Mutations in a minibinder against a DUF2795 domain-containing protein

The starting design was a helical minibinder of 73 residues that rested its second and fourth helices against its target, a DUF2795 domain-containing protein. All structures and binding effects here were inferred by computation, not observed.

Target sequence: MPEVKLSRIEAVFADLEYPVTTDQAAAELEDTTLLLADGERNLGALIERSGSDRFESAADLKSELHNVLPREAVGEPYQSEGEG

Starting binder sequence: SKEYLRELFKSYPEGDNYEWLRNYAAEILELGSEKAYEEAEKALKEVKKKYSSPNERSKALEEKYFEILKKYQ

In silico complex, binder last:
Amino acid sequence: MPEVKLSRIEAVFADLEYPVTTDQAAAELEDTTLLLADGERNLGALIERSGSDRFESAADLKSELHNVLPREAVGEPYQSEGEG
Amino acid sequence: SKEYLRELFKSYPEGDNYEWLRNYAAEILELGSEKAYEEAEKALKEVKKKYSSPNERSKALEEKYFEILKKYQ
């Protein structure tokens, strides 16, 4: 079961075939563990929390993950943009 | 040294990219490389001189820590 550090995540994402749907990316990475300073995270589960339907590149996926981690790691309220 | 990075780590509770920055700092600490520690410390000093905004500082520092990790990992 792969364990990866945050600094290696884009290399992990580069192995996916793009474009990739959120469901496909989450399924491909459901066995990958992200090692953070304060604990482990399931990488597929983090991807499922993205607000996007699909990703066009590894950089695109990394950018969306960049937005997800603040909400996951500290339990802070995420922004509710798009809720009317 | 390792202690300097721990103190630097405690100094970064601010910025939009706080979680990414703190995790990169933790990865640098795990390297066990005095040269990486020295570069991380130098990067902090450079960023504090160059930028006045906490968000600009933390974003610039994240980029520098990522480069350190690419170099020494």

On the binder's helix 2, Trp20, Asn23, Tyr24 and Glu27 gathered around the target's Leu6, flanked by Glu19 near target Asp38 and Glu30 in a salt bridge with target Lys5. On helix 4, Glu62 reached target His66, while the binder's Phe66, Leu69 and terminal Gln73 met target Ser7. Every mutation below was made in the binder, on the best design so far, called the incumbent.

The first mutant carried Trp20Tyr. The tryptophan had lain against target Leu6, Lys62, Leu65, His66 and Leu69. The prediction flagged affinity as down. Tyrosine reached the same residues, and binder Glu19 gained a contact with target Leu69, so lost partners did not explain the result. Possibly the hydroxyl suited this largely nonpolar patch poorly.

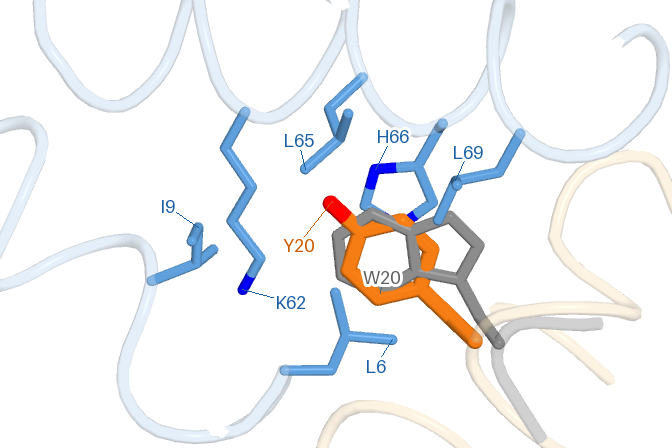
Trp20Tyr, with the old side chain in gray, the new one in orange, and target Leu6, Ile9, Lys62, Leu65, His66 and Leu69 in blue. Throughout, dashed lines are the polar contacts of just the one model drawn; a bond that most other predictions lack is treated as absent in the text.

Glu27Leu replaced a glutamate that touched target Lys5 and hydrogen-bonded to the backbone of Leu6 and Ser7, as well as to the Ser7 side chain. The model expected binding to fall sharply. The mutant could not be placed reliably on the target. Leucine's side chain cannot accept hydrogen bonds, so the mutation probably removed a polar anchor.

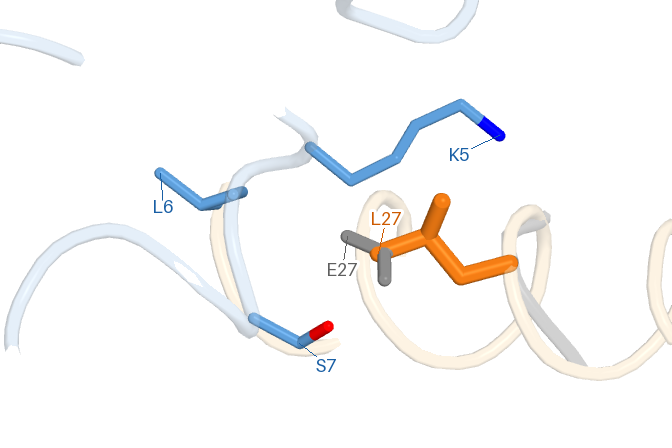
Glu27Leu laid onto the incumbent's pose, beside target Lys5, Leu6 and Ser7.

Glu62Asn shortened and neutralized the helix 4 residue that hydrogen-bonded to target His66. Predicted binding went down. Asparagine only grazed the histidine, which bonded to binder Asn17 instead. The shorter side chain seemed to lack the reach, and the substitute bond apparently did not compensate.

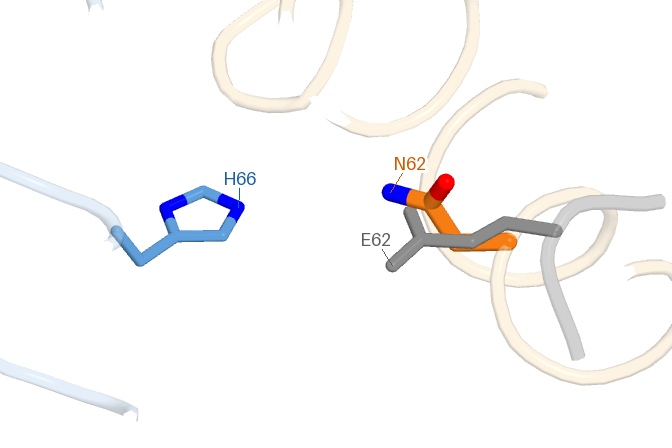
Glu62Asn beside target His66.

Lys70Glu reversed the charge of a helix 4 residue that had no lasting contact with the target. This variant of the incumbent was predicted to be a stronger binder. The glutamate formed a salt bridge with target Arg8, a likely source of the gain, since lysine had offered that arginine only another positive charge. The mutant became the incumbent.

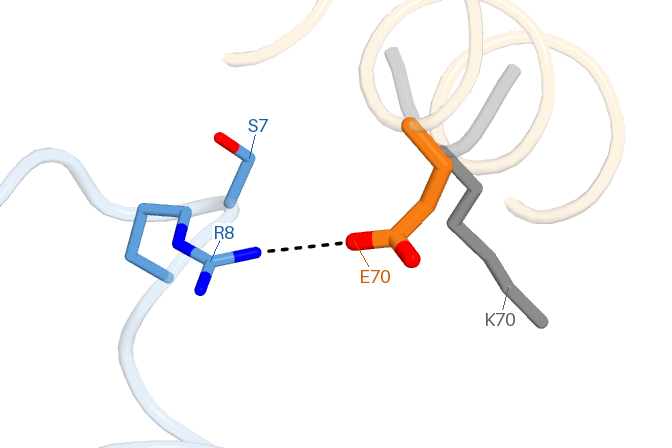
Lys70Glu near target Ser7 and Arg8.

Glu19Phe removed a helix 2 carboxylate that lay near the like-charged target Asp38 and now touched target Leu69 and Pro70. Were it adopted, the model indicated, the target would be held more weakly. The ring settled on target Leu6 and Leu69, and binder Glu62 lost its bond to target His66. Binder Trp20 already used both leucines, so the two large rings may have competed for space.

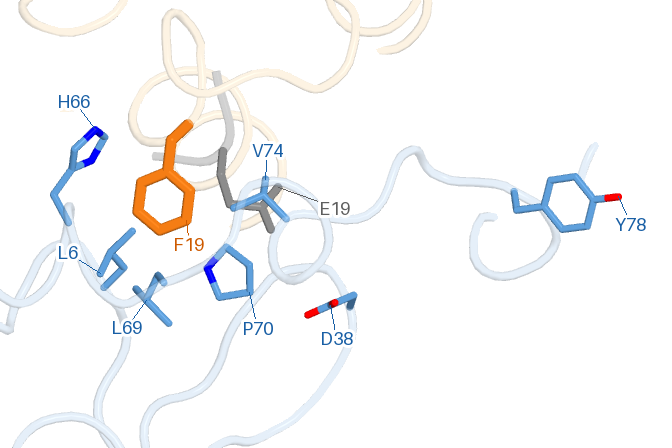
Glu19Phe among target residues including Leu6, Asp38, Leu69 and Pro70.

Glu70Tyr put an aromatic ring in place of the glutamate paired with target Arg8. Set against the incumbent, its computed affinity came out behind. Tyrosine found no stable partner on the target, which supported the idea that the charge pair was what made this position useful.

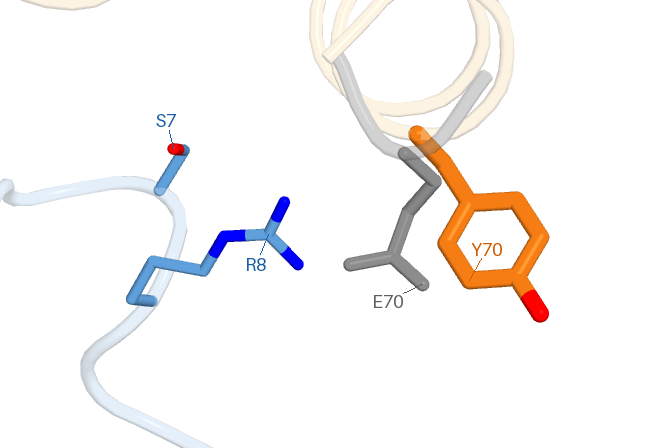
Glu70Tyr near target Ser7 and Arg8.

The next mutant combined Phe9Leu in helix 1, Gly15Pro in the following loop and Asn23Asp in helix 2. Of the old residues, only Asn23 had engaged the target, resting on Leu6 and Leu36 and hydrogen-bonding to the Ala37 backbone. Predicted affinity was marked down. Aspartate kept those contacts, but the binder shifted on the target. A charge beside leucines or a stiffened loop could have been responsible, and the three mutations could not be separated.

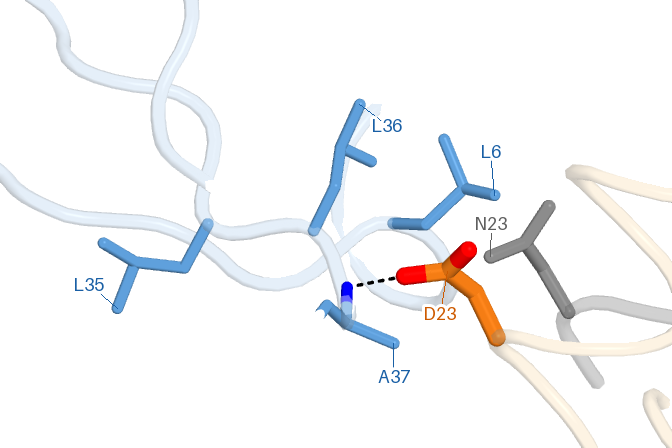
Asn23Asp with target Leu6, Leu35, Leu36 and Ala37.

Arg22Glu reversed a helix 2 charge that had no regular partner on the target. For this mutation, the model expected binding to fall. The glutamate did form a salt bridge with target Arg71, so the contacts left the loss unexplained. In general, an exposed ion pair may not repay the cost of displacing water from its charges.

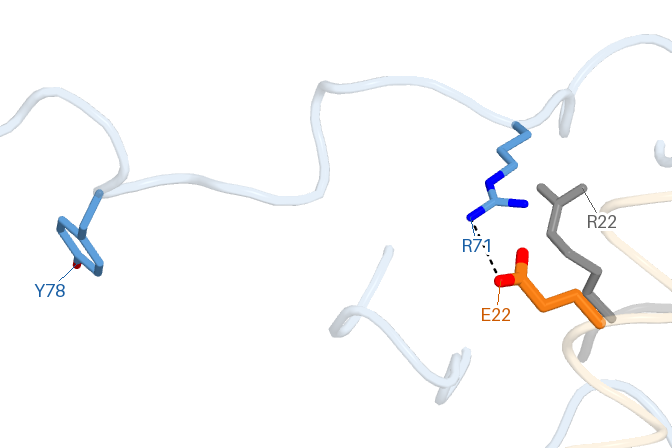
Arg22Glu near target Arg71 and Tyr78.

Glu27Leu came up again, now with Glu70 present. Glu27 still met target Lys5 and hydrogen-bonded to Leu6 and Ser7. Modelled binding went down steeply. Once more no dependable bound arrangement emerged, suggesting that the salt bridge on helix 4 could not stand in for these hydrogen bonds.

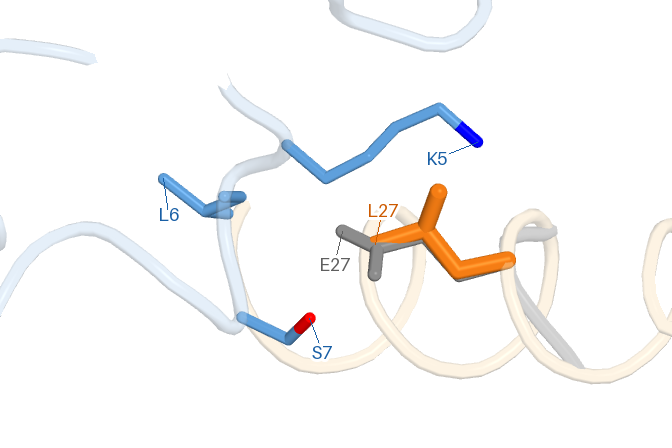
Glu27Leu superimposed on the incumbent's pose, with target Lys5, Leu6 and Ser7.

Trp20Ile put a smaller, branched side chain where tryptophan had spread across target Leu6, Ile9, Lys62, Leu65, His66 and Leu69. The variant was computed to be a stronger binder than the incumbent. Isoleucine kept only target Leu6, His66 and Leu69. Elsewhere, binder Arg22 gained a salt bridge with target Asp38, and binder Glu62 lost its bond to His66. A compact hydrocarbon may have let the helix sit more comfortably than either aromatic ring did, despite covering less surface. Ile20 was carried forward with Glu70.

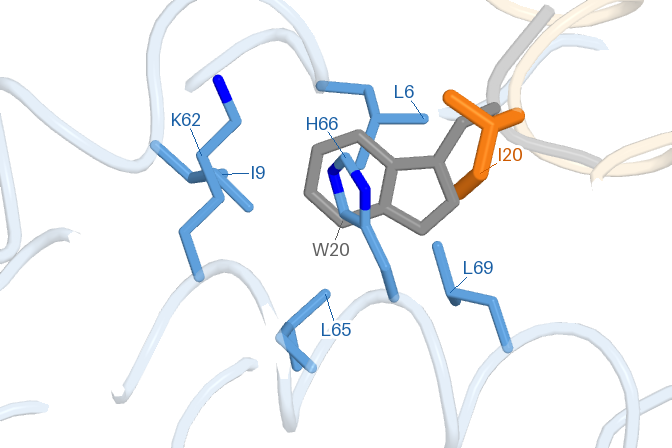
Trp20Ile against target Leu6, Ile9, Lys62, Leu65, His66 and Leu69.

Asn23Gln, Glu30Gln and Glu62Asp arrived together. Asn23 had contacted target Leu6, Leu36 and Ala37, Glu30 had paired with target Lys5, and Glu62 by now only brushed target His66. With these adopted, the target was expected to be held more weakly. Gln23 preserved the asparagine's contacts, Gln30 scarcely reached Lys5, and Asp62 had no persistent contact. The lost salt bridge was a plausible cause, though no mutant tested it alone.

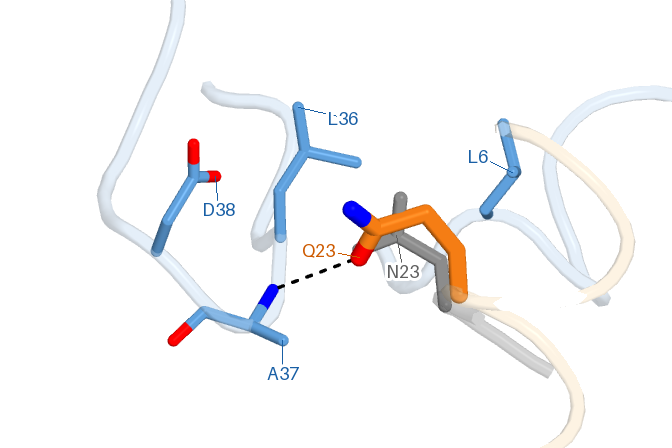
Asn23Gln with target Leu6, Leu36, Ala37 and Asp38.

Glu19Phe returned, this time beside Ile20, where the glutamate made only glancing contact with target Leu69. Its predicted affinity came out about even with that of the incumbent, which was kept. The ring now lay on target Leu36, Leu69 and Ala73, while binder Arg22 lost its bridge to target Asp38, and the two effects may have cancelled. The same mutation had thus fared differently once its neighbour changed.

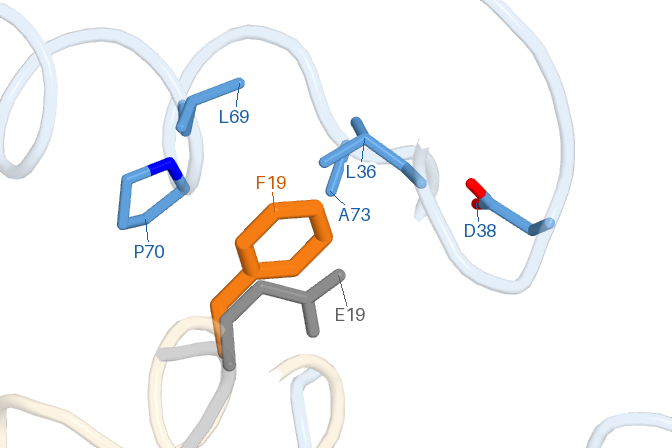
Glu19Phe with target Leu36, Asp38, Leu69, Pro70 and Ala73.

Glu70Trp exchanged the acidic partner of target Arg8 for the largest side chain. The prediction flagged a large drop in affinity. Tryptophan leaned on target Arg8 and Ala11 and hydrogen-bonded to the Ser7 backbone, but the salt bridge was gone, as was binder Gln73's bond to Ser7. The added bulk apparently disturbed the end of the binder without making up for the charge.

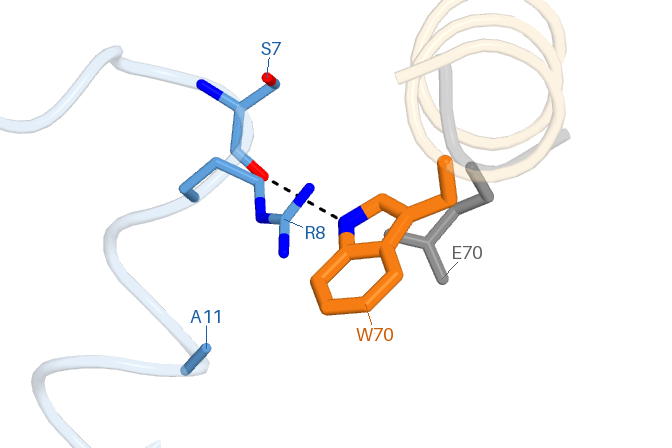
Glu70Trp with target Ser7, Arg8 and Ala11.

Tyr24Gln removed the helix 2 ring that lay against target Leu6 and Ser7. The model expected binding to fall a long way. It found no convincing placement for the mutant, so new contacts could not be read. A flexible amide probably could not reproduce the broad, rigid face that tyrosine presented at the centre of the interface.

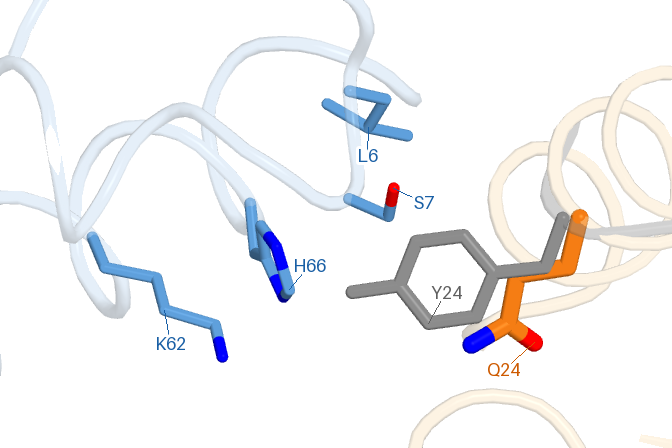
Tyr24Gln laid onto the incumbent's pose, with target Leu6, Ser7, Lys62 and His66.

Another mutant joined Tyr18Arg and Glu19Phe in helix 2 with Leu44Ile in helix 3. Glu19 had just skimmed target Leu69, and the other two had no sustained target contact. Predicted binding went up, and all three mutations entered the incumbent. Phe19 again covered target Leu36, Leu69 and Ala73 at the expense of binder Arg22's salt bridge, while Arg18 and Ile44 found no steady partners. Since Glu19Phe alone had been neutral, one or both companions presumably contributed, although the contacts did not show how.

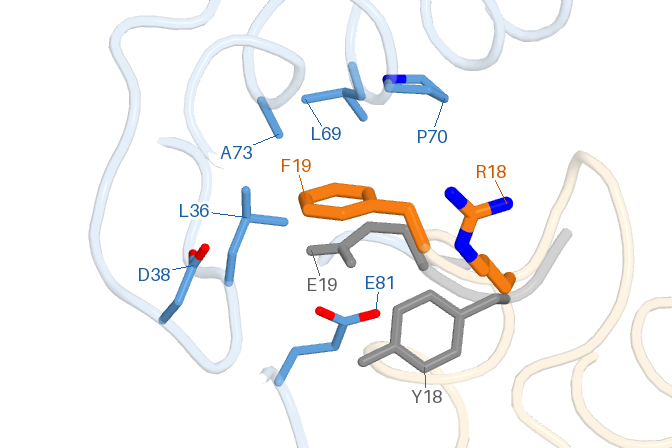
Glu19Phe and Tyr18Arg with target Leu36, Asp38, Leu69, Pro70, Ala73 and Glu81.

Asn23Asp was then made alone, at the residue lying on target Leu6 and Leu36 and bonded to the Ala37 backbone. As a variant of the incumbent, it was predicted to be a far weaker binder. Aspartate retained those contacts, but binder Phe19 left target Leu36 and Leu69 and picked up Pro70. The two side chains are nearly the same shape, so the likely cost was burying a negative charge against leucines.

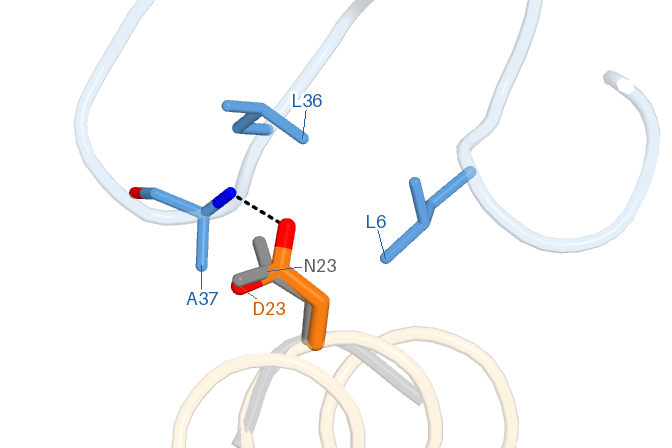
Asn23Asp with target Leu6, Leu36 and Ala37.

Asn23Ser, Ala25Leu and Ala26Glu changed helix 2 together. Asn23 had held its usual target partners Leu6, Leu36 and Ala37, Ala25 had no steady partner, and Ala26 lightly touched target Ala37. If these were adopted, the model indicated, the target would be held much more weakly. Serine kept Leu6 and the backbone bond but lost Leu36, Glu26 pressed on Ala37, and Leu25 stayed uninvolved. Binder Phe19, Ile20 and Glu62 gained contacts with target Asp38, Leu69 and His66 respectively, while binder Gln73 lost a hydrogen bond to target Arg8. Poorer packing at position 23 may have mattered, but no single mutation could be blamed.

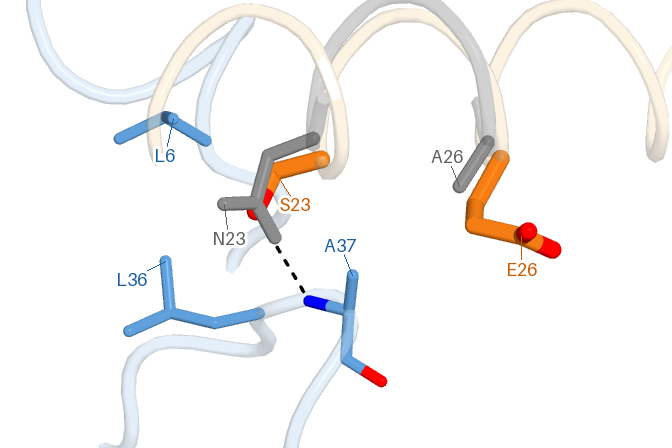
Asn23Ser and Ala26Glu with target Leu6, Leu36 and Ala37.

Ile20Ser put a small polar residue where isoleucine rested on target Leu6 and His66. Its computed affinity came out behind the incumbent's. Serine hardly reached either residue and the binder shifted, with Phe19 meeting target Leu6 and Gln73 losing a bond to target Arg8. Position 20 seemed to need some nonpolar bulk, even though isoleucine had outranked tryptophan.

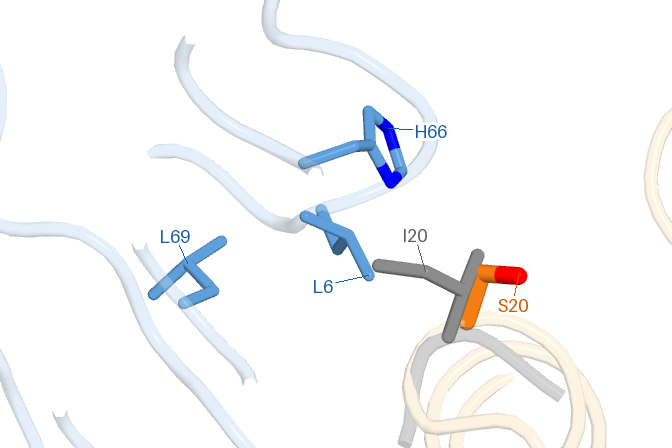
Ile20Ser with target Leu6, His66 and Leu69.

Arg22Pro replaced an arginine that no longer had a consistent target contact. Affinity was flagged as lower in the prediction. Proline made no steady contact either, and the only gain was binder Phe19 touching target Pro70. Because proline lacks the backbone amide hydrogen that a helix uses, it probably strained helix 2 among its main interface residues.

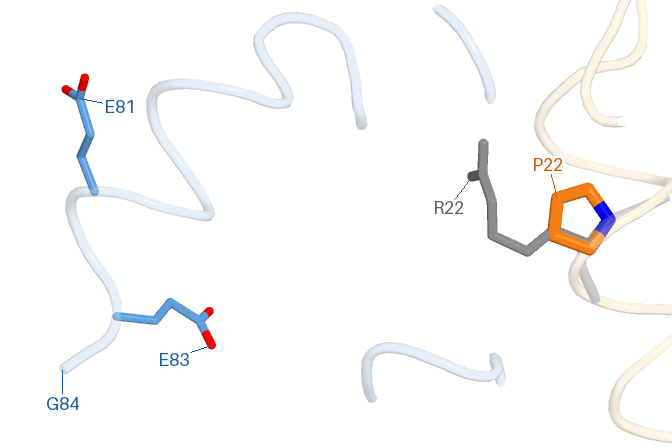
Arg22Pro with target Glu81, Glu83 and Gly84.

The best design overall carried Tyr18Arg, Glu19Phe, Trp20Ile, Leu44Ile and Lys70Glu. It was predicted to bind far better than the starting design, and its interface was modelled with confidence.

Final binder sequence: SKEYLRELFKSYPEGDNRFILRNYAAEILELGSEKAYEEAEKAIKEVKKKYSSPNERSKALEEKYFEILEKYQ

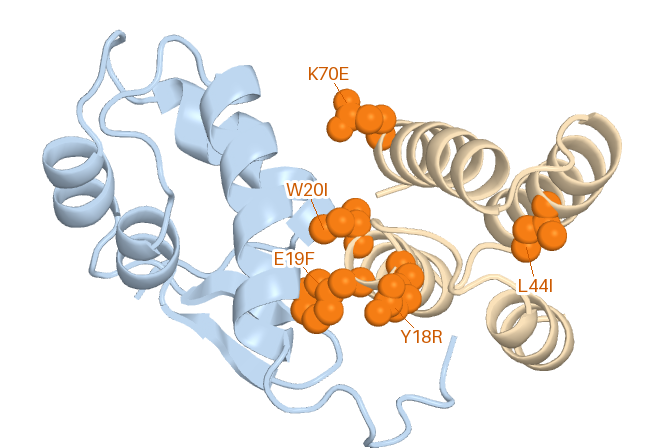
The final complex, with the target in pale blue, the binder in pale orange and side chains that differ from the start as orange spheres.

Taken together, the predictions favored a binder that surrounded target Leu6 and Ser7 from helix 2. Glu27 supplied hydrogen bonds to that stretch, Tyr24 an aromatic face, and Asn23 a neutral amide that reached target Leu36 and the Ala37 backbone. Position 20 did best with a medium-sized hydrophobic side chain. Phenylalanine at 19 was tolerated beside Ile20 and ranked ahead only in company with Arg18 and Ile44. At the edges, the predictions favored acids facing the target's basic residues, clearly for Glu70 with Arg8 and more tentatively for Glu30 with Lys5. The binder's Phe66, Leu69 and Gln73 also lined target Ser7 but were never varied.

The changes to avoid, by these predictions, were leucine at 27, glutamine at 24, a negative charge at 23, aromatic rings at 70, a ring or a small polar residue at 20, and proline or glutamate at 22. Asparagine at 62 was also unfavorable while the glutamate there bonded to target His66. Extra contacts alone were a poor guide, and the favored side chains were those whose size and charge matched the patch they faced.